Client: How does a nanobody grip a largely helical surface where leucines lie among charged and polar side chains? My target is a homing endonuclease LAGLIDADG domain-containing protein from Hadesarchaea archaeon B3_Hades.

Target sequence: MKALTGYEQGFLEGVIDGEGHLYAYESRQQKKWTHWHVGLSIANNSKKLLEKVEQIVGKGSWICKNGKSWELRYSSNTLRWLLPQLNLIVNREKKEKILKILSILKHGRNRFTPSYDNRIRAILSIKSP

Starting nanobody: EVQLVESGGGLVQAGGSLRLSCVASGITLKDNTLAWYRQPPGNERDWVATIFKEYIIYADSVKGRFTVSRDNAKNTLYLQMNSLEPEDTATYYCWDSPRRIWGQGTLVTVSS

This is the structural model for those sequences.
Amino acid sequence: MKALTGYEQGFLEGVIDGEGHLYAYESRQQKKWTHWHVGLSIANNSKKLLEKVEQIVGKGSWICKNGKSWELRYSSNTLRWLLPQLNLIVNREKKEKILKILSILKHGRNRFTPSYDNRIRAILSIKSP
Amino acid sequence: EVQLVESGGGLVQAGGSLRLSCVASGITLKDNTLAWYRQPPGNERDWVATIFKEYIIYADSVKGRFTVSRDNAKNTLYLQMNSLEPEDTATYYCWDSPRRIWGQGTLVTVSS
């Protein structure tokens, strides 16, 4: 979990503001657990652009759509060390919401606590069920 | 003329505690994103924790043992390190995100 150089920071800031999607959403597991998906997706027709991102950030998850476009995804584990280093313009507000979620996001045990899920929904400005 | 100065490092036995300080001059820390990094001997700098406004994010390896705090009146960032392990041996650096400024580091050695 490295400190970015000034070059690496500038490159990632440009790519993420231009091509990136910061996301946070819930899904239900087969056992009716609420699971929060927090991450970054970068899509581009140039695999080379995304390979450069992977060289800087480390291994991500790849998706190829219709053999013509590529998507590279990073989970919350990567965002914890990566996102605070990036001064985003287009995604500034979403970055702040994601960082707030990451500061409270817990492993496993409290996924079924309505109070916990409602804290995340409030950060995202989503109505409680 | 912006400077970050770390202090509080030293030799400590495993299970012990230390408190590191990072004093800033030439800038006000209140609104900055700040981080602690550490560099084990012979290795690259590795992320420890970040403070962003009132929100704190820790690396899994230190969560529950380390606590970050900020004293705006003293313009100082702290790292409270408890339950120290030999793997925590490193030079510890504070870092200021907007200006990408590093301090000189403070050495922490944890003996078994």

Consultant: It has to cover the greasy atoms while leaving polar groups with partners or water. Every structure and outcome here is a prediction, unsupported by experiment. Numbering runs sequentially along each chain, with no antibody scheme. Initially, the binder's framework meets target Met1, Ala3, Arg80 and Trp81, CDR2 lies around target Leu99, and CDR3 reaches target Gln9 and Gln85.

Client: Binder Phe52 in CDR2 rests against target Glu96 and Leu99, while Ser97 in CDR3 grazes target Pro84 and Gln85. Does p.Phe52Leu with p.Ser97Gly weaken the interaction?

Consultant: Yes, the predicted interaction is much weaker, with no reliable binding arrangement. Lost ring packing or a floppier loop could be responsible.

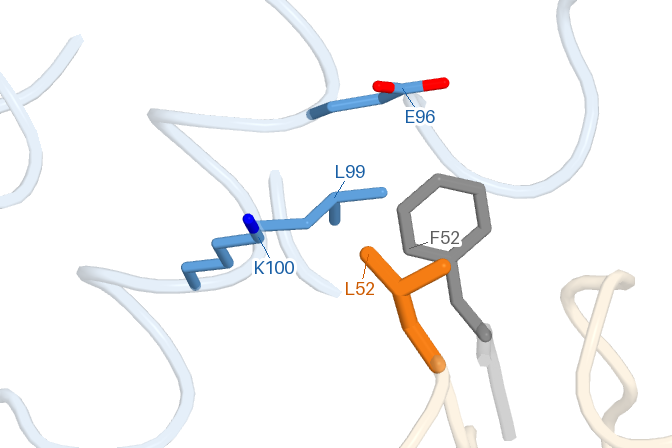
Replacement p.Phe52Leu, with the old side chain gray, the new one orange, and target Glu96, Leu99 and Lys100 blue. Only one of the repeated predictions is pictured each time, with dashes for its possible hydrogen bonds; the text counts only contacts that most of the models share.

Client: How does p.Ser97Glu alone, at that light contact with target Pro84 and Gln85, fare against the start?

Consultant: It fares far worse in the prediction, and its placement is uncertain. A long, charged side chain may be hard to accommodate there.

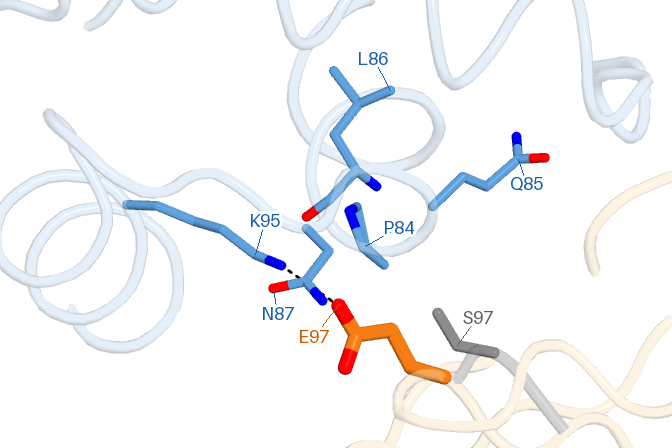
Replacement p.Ser97Glu beside target Pro84, Gln85 and Asn87.

Client: Binder Ile57 in CDR2 nestles against target Arg80, Leu99, Leu102 and Ser103, sharing Leu99 with binder Phe52. Does p.Phe52Val with p.Ile57Tyr improve binding?

Consultant: No, predicted binding is far worse, and no convincing complex emerges. Valine may underfill one spot, or tyrosine crowd the other.

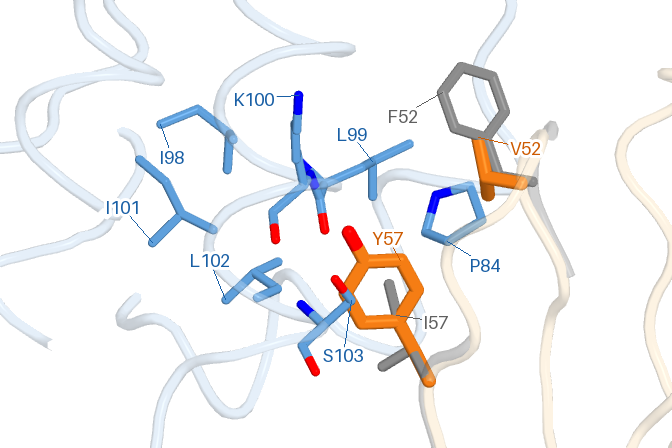
Replacements p.Ile57Tyr and p.Phe52Val, overlaid on the earlier pose, with target Pro84, Leu99, Leu102 and Ser103.

Client: In CDR2, Tyr55 leans on target Lys100, near Phe52's contact with target Glu96 and Leu99. Would p.Phe52Lys with p.Tyr55Arg bind weaker or stronger?

Consultant: Much weaker, the prediction suggests, with no dependable pose. Trading two rings for positive charges plausibly sacrifices packing and repels target Lys100.

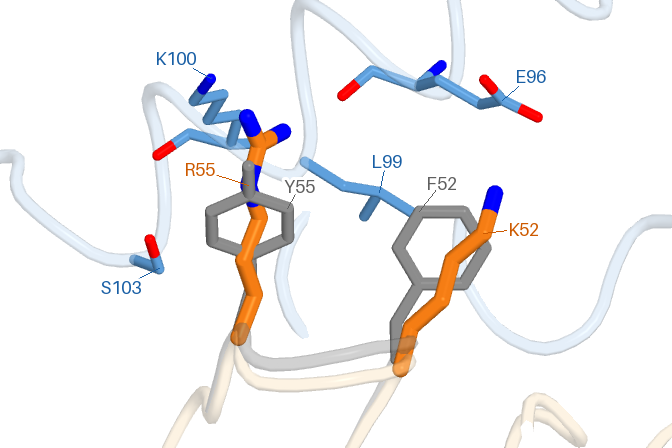
Replacements p.Tyr55Arg and p.Phe52Lys, overlaid on the earlier pose, with target Glu96, Leu99 and Lys100.

Client: Binder Pro98 in CDR3 just brushes target Asn87. Does p.Pro98Lys, together with p.Phe52Leu opposite target Glu96 and Leu99, weaken the interaction?

Consultant: Yes, the modelled interaction weakens greatly, leaving no trustworthy contacts to read. Losing the ring is a recurring suspect, though this pair cannot isolate it.

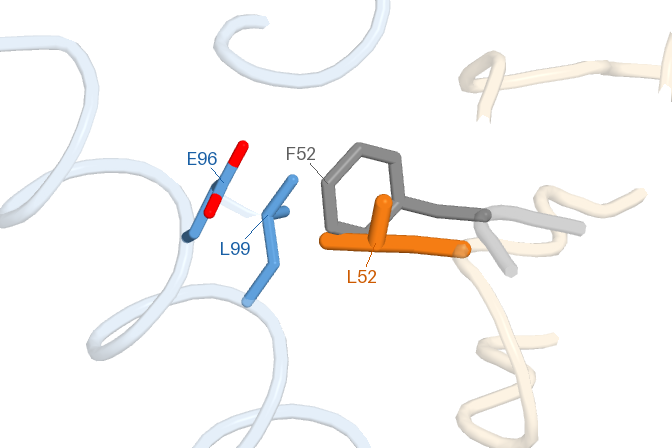
Replacement p.Phe52Leu with target Glu96 and Leu99.

Client: Thr33 in CDR1 skims target Pro84. Arg100 in CDR3 touches target Gly6 and hydrogen-bonds to target Gln9. How does p.Thr33Val with p.Arg100Ser fare?

Consultant: Far worse than the start, with no clear predicted docking. Serine may be too short to replace arginine's contacts, but valine could also contribute.

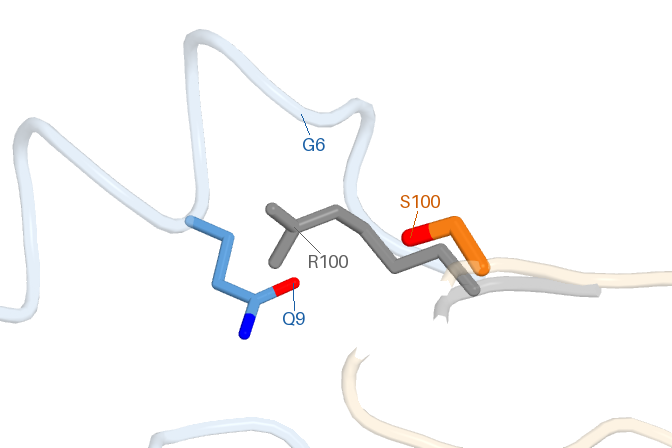
Replacement p.Arg100Ser, overlaid on the earlier pose, with target Gly6 and Gln9.

Client: Binder Ser97 and Pro98 make only glancing contact around target Pro84, Gln85 and Asn87. Does p.Ser97Asn with p.Pro98Lys improve binding?

Consultant: Yes, predicted binding goes up, and this design becomes the current lead. Asn97 lies against target Gln85 and hydrogen-bonds to its backbone, while Lys98 finds no lasting partner. A neutral amide suits exposed backbone, although the gain belongs to the pair.

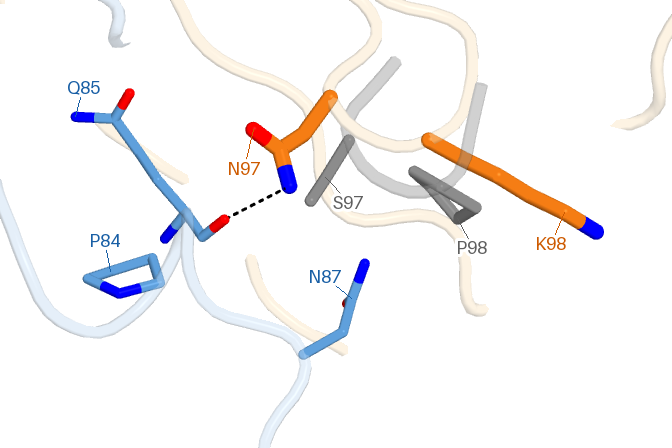
Replacements p.Ser97Asn and p.Pro98Lys with target Pro84, Gln85 and Asn87.

Client: In the current lead, Arg100 rests on target Gly6. Would p.Arg100Glu bind weaker or stronger?

Consultant: Much weaker, by prediction, even though Glu100 hydrogen-bonds to that glycine's backbone. The contacts don't explain this, but perhaps an acid is unwelcome near target Glu13.

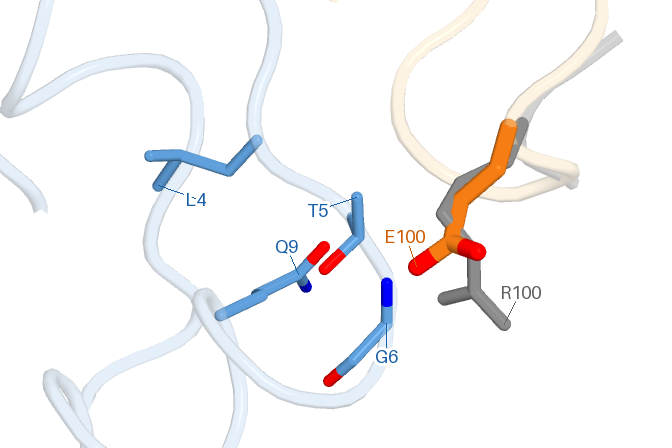
Replacement p.Arg100Glu with target Thr5, Gly6 and Gln9.

Client: Binder Phe52 still covers target Glu96 and Leu99, and Asn97 holds the backbone of target Gln85. Does p.Phe52Leu with p.Asn97Asp weaken the interaction?

Consultant: Yes, severely in the prediction, which offers no credible pose. Besides the missing ring, aspartate cannot donate a hydrogen bond as the amide can, and either loss might matter.

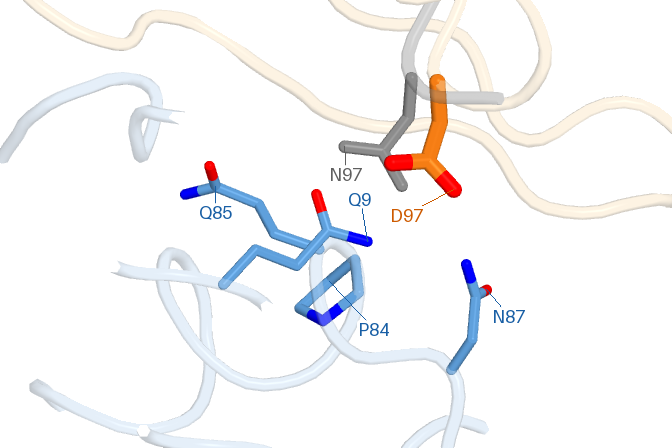
Replacement p.Asn97Asp, overlaid on the earlier pose, with target Pro84, Gln85 and Asn87.

Client: Lys53 in CDR2 forms a salt bridge with target Glu96. How does p.Lys53Phe fare against the current lead?

Consultant: It is predicted to fare far worse, without a well-defined complex. A bulky, greasy ring may fit poorly at this charged edge.

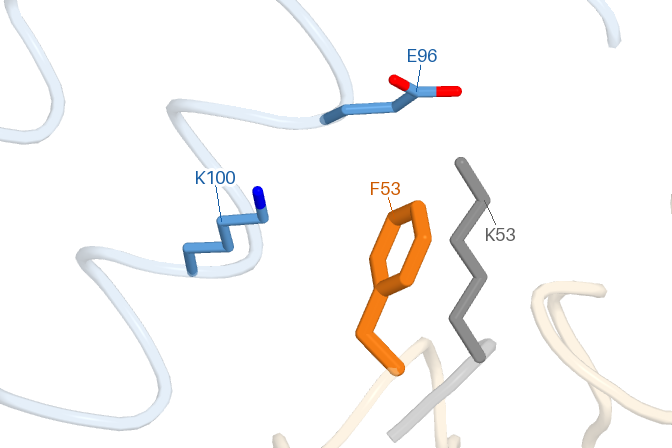
Replacement p.Lys53Phe with target Glu96 and Lys100.

Client: Does p.Lys53Asp, reversing the binder's charge in that same bridge, improve binding?

Consultant: No, predicted binding stays about the same, so Lys53 is kept. Asp53 has no stable partner and Phe52 loses target Glu96, while binder Asp60 meets target His107 and binder Lys63 hydrogen-bonds to the backbone of target Leu105. The bridge seems dispensable, possibly because these contacts compensate.

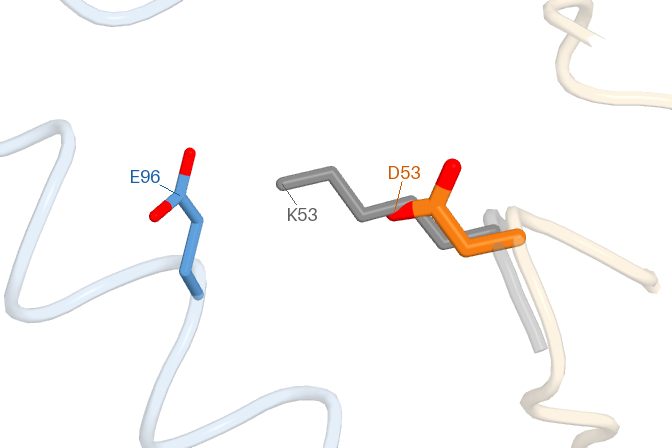
Replacement p.Lys53Asp with target Glu96.

Client: Binder Ile57 now touches target Arg80, Leu102 and Ser103, with Phe52 on target Glu96 and Leu99. Would p.Phe52Trp with p.Ile57His bind weaker or stronger?

Consultant: Probably neither; they are predicted to leave binding roughly equal, and the current lead stands. Trp52 keeps only target Glu96. His57 retains isoleucine's neighbours, adds target Leu99, and hydrogen-bonds to the backbone of target Leu99 and Ser103. Binder Asp60 also bonds to target Asn77, so gains may offset losses.

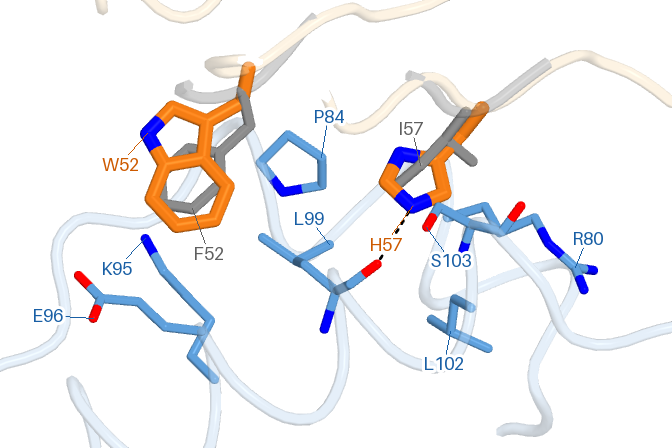
Replacements p.Ile57His and p.Phe52Trp with target Arg80, Glu96, Leu99 and Ser103.

Client: Binder Tyr55 hydrogen-bonds to target Lys100 and presses against it and Ser103. Its CDR2 neighbour Ile56 hardly reaches that serine. Does p.Tyr55Ala with p.Ile56Leu weaken the interaction?

Consultant: No, the predicted interaction tightens, and both replacements join the current lead. Ala55 sits against target Leu99, while Leu56 remains marginal. A smaller residue at 55 may let the loop settle closer, but the two effects aren't separated.

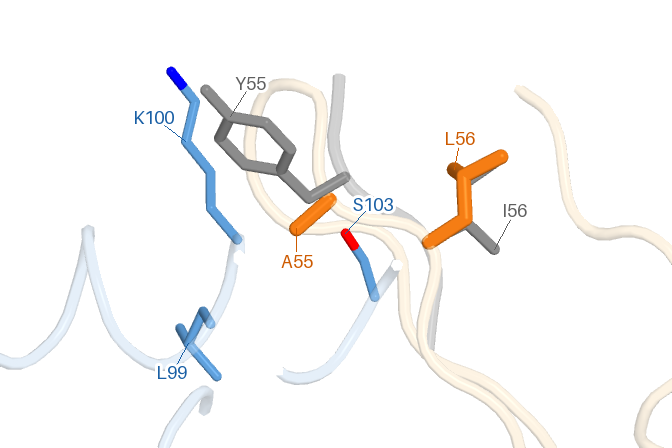
Replacements p.Tyr55Ala and p.Ile56Leu with target Leu99, Lys100 and Ser103.

Client: With binder Leu56 grazing target Ser103 and Asn97 bonded to the backbone of target Gln85, how does p.Leu56Ser with p.Asn97Thr fare?

Consultant: It fares worse in the prediction. Ser56 remains peripheral, and Thr97 touches target Gln85 without the hydrogen bond. That loss is a plausible cause, though serine may also alter its own loop.

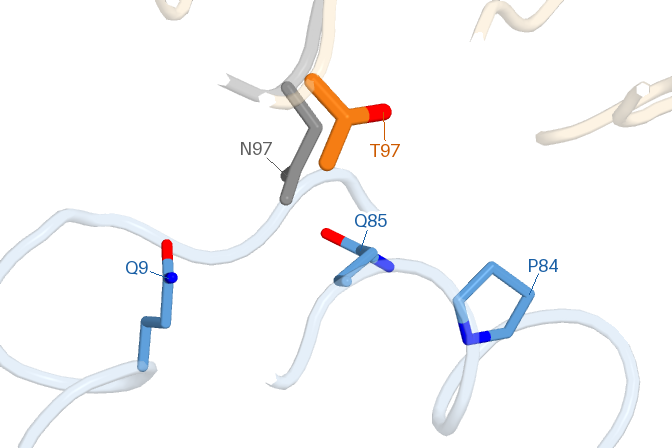
Replacement p.Asn97Thr with target Gln9, Pro84 and Gln85.

Client: Does p.Phe52Leu by itself, replacing the ring over target Glu96 and Leu99, improve binding?

Consultant: No, computed binding is far worse. Leu52 keeps only target Leu99, and binder Asp46 loses its hydrogen bond to the backbone of target Met1. This isolates the replacement, suggesting that a broad aromatic face helps seat the binder.

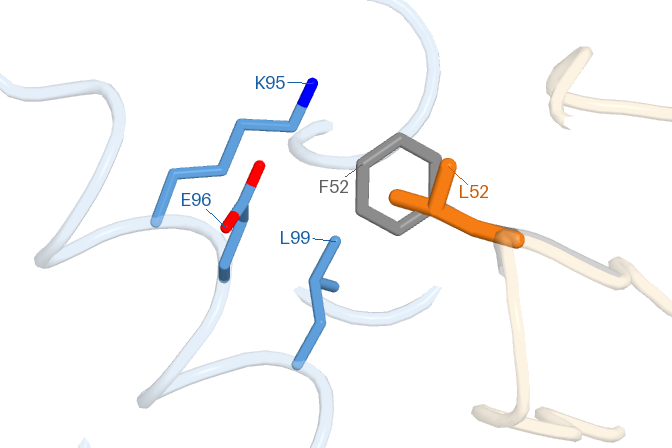
Replacement p.Phe52Leu with target Lys95, Glu96 and Leu99.

Client: Tyr58 in CDR2 makes faint contact with target Arg80. Would p.Tyr58Glu bind weaker or stronger?

Consultant: Probably neither; expected binding is roughly equal, so Tyr58 stays. Glu58 also scarcely reaches that arginine, presumably too little for opposite charges to help.

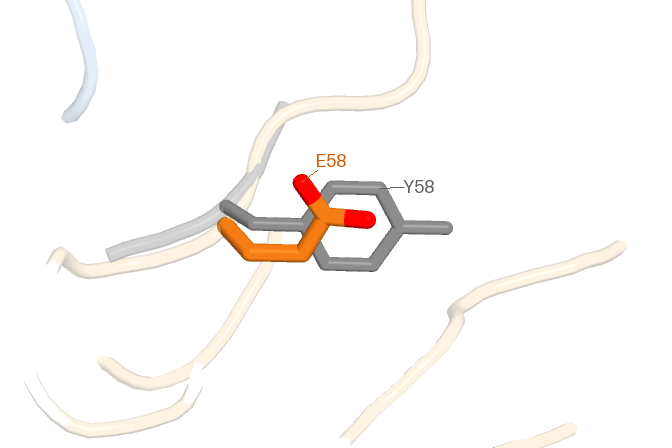
Replacement p.Tyr58Glu, with no target residue near enough to draw.

Client: Binder Thr33 now rests on target Pro84 and hydrogen-bonds to its backbone. Does p.Thr33Ile weaken the interaction?

Consultant: No, the modelled interaction tightens, making this the current lead. Ile33 gives up the bond but spans target Pro84 and Leu99, a nonpolar patch that likely suits it. Binder Ile57 and Ala59 pick up target Leu102 and Met1, respectively, while binder Tyr37 loses target Lys2. Binder Lys63 moves away from the like-charged target Arg80, though Lys53 leaves its salt bridge and approaches target Lys100.

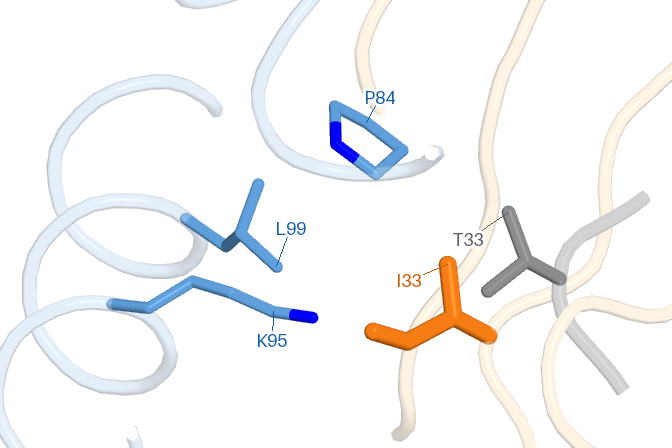
Replacement p.Thr33Ile with target Pro84, Lys95 and Leu99.

Client: Here binder Tyr58 has no persistent contact, and Phe52 still meets target Glu96 and Leu99. How does p.Phe52Leu with p.Tyr58Asp fare?

Consultant: Far worse than the current lead, by prediction. The backbone of Asp58 hydrogen-bonds to target His107, but Leu52 retains only target Leu99, which Ile33 loses. This fits the damage from leucine alone.

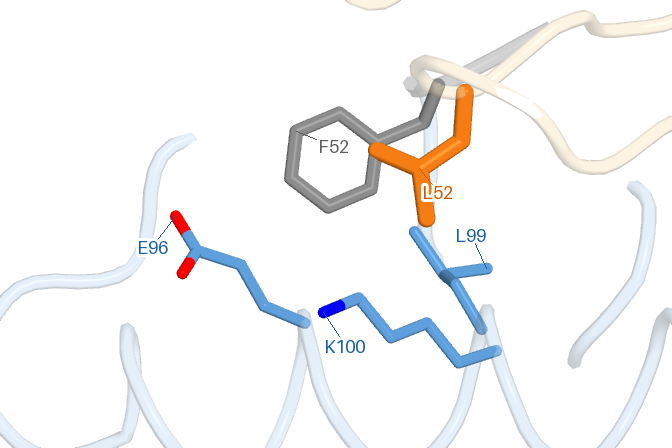
Replacement p.Phe52Leu with target Glu96, Leu99 and Lys100.

Client: Which design is best overall?

Consultant: The one carrying p.Thr33Ile, p.Tyr55Ala, p.Ile56Leu, p.Ser97Asn and p.Pro98Lys. It is predicted to bind far better than the start, with a confidently modelled interface.

Final sequence: EVQLVESGGGLVQAGGSLRLSCVASGITLKDNILAWYRQPPGNERDWVATIFKEALIYADSVKGRFTVSRDNAKNTLYLQMNSLEPEDTATYYCWDNKRRIWGQGTLVTVSS

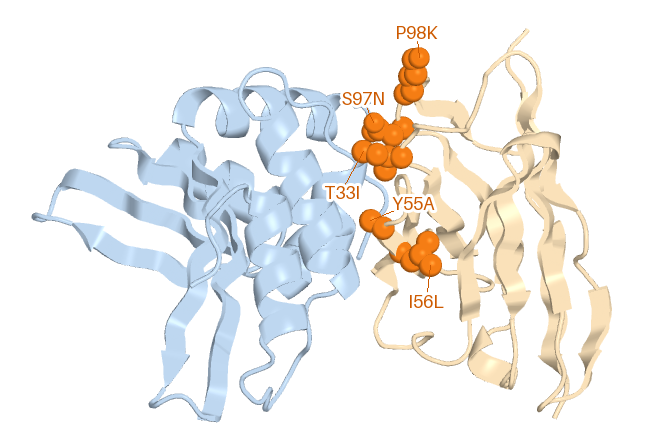
The final complex, with the target pale blue, the binder pale orange, and side chains differing from the start as orange spheres.

Client: So what does this target want from a binder?

Consultant: The predictions favor nonpolar cover over target Pro84, Leu99 and Leu102, supplied by binder Ile33, Ile57 and an aromatic ring at 52. They favor a small residue at 55, at least alongside Leu56. In CDR3 they favor a neutral amide at 97, seen together with Lys98, which in the final design bonds to target Asn87 and the backbone of target Pro84. Binder Arg100 there bonds to target Gln9 and forms a salt bridge with target Glu13.

Unvaried binder residues also contribute contacts: Asp46 and Trp47 hold the backbone of target Met1, Tyr37 and Trp102 cover target Ala3, and Trp95 lies across target Pro84 and Gln85.

The predictions tolerate an acid at binder position 53 or 58, without benefit. They disfavor losing the ring at 52, phenylalanine at 53, and glutamate at 97 or 100.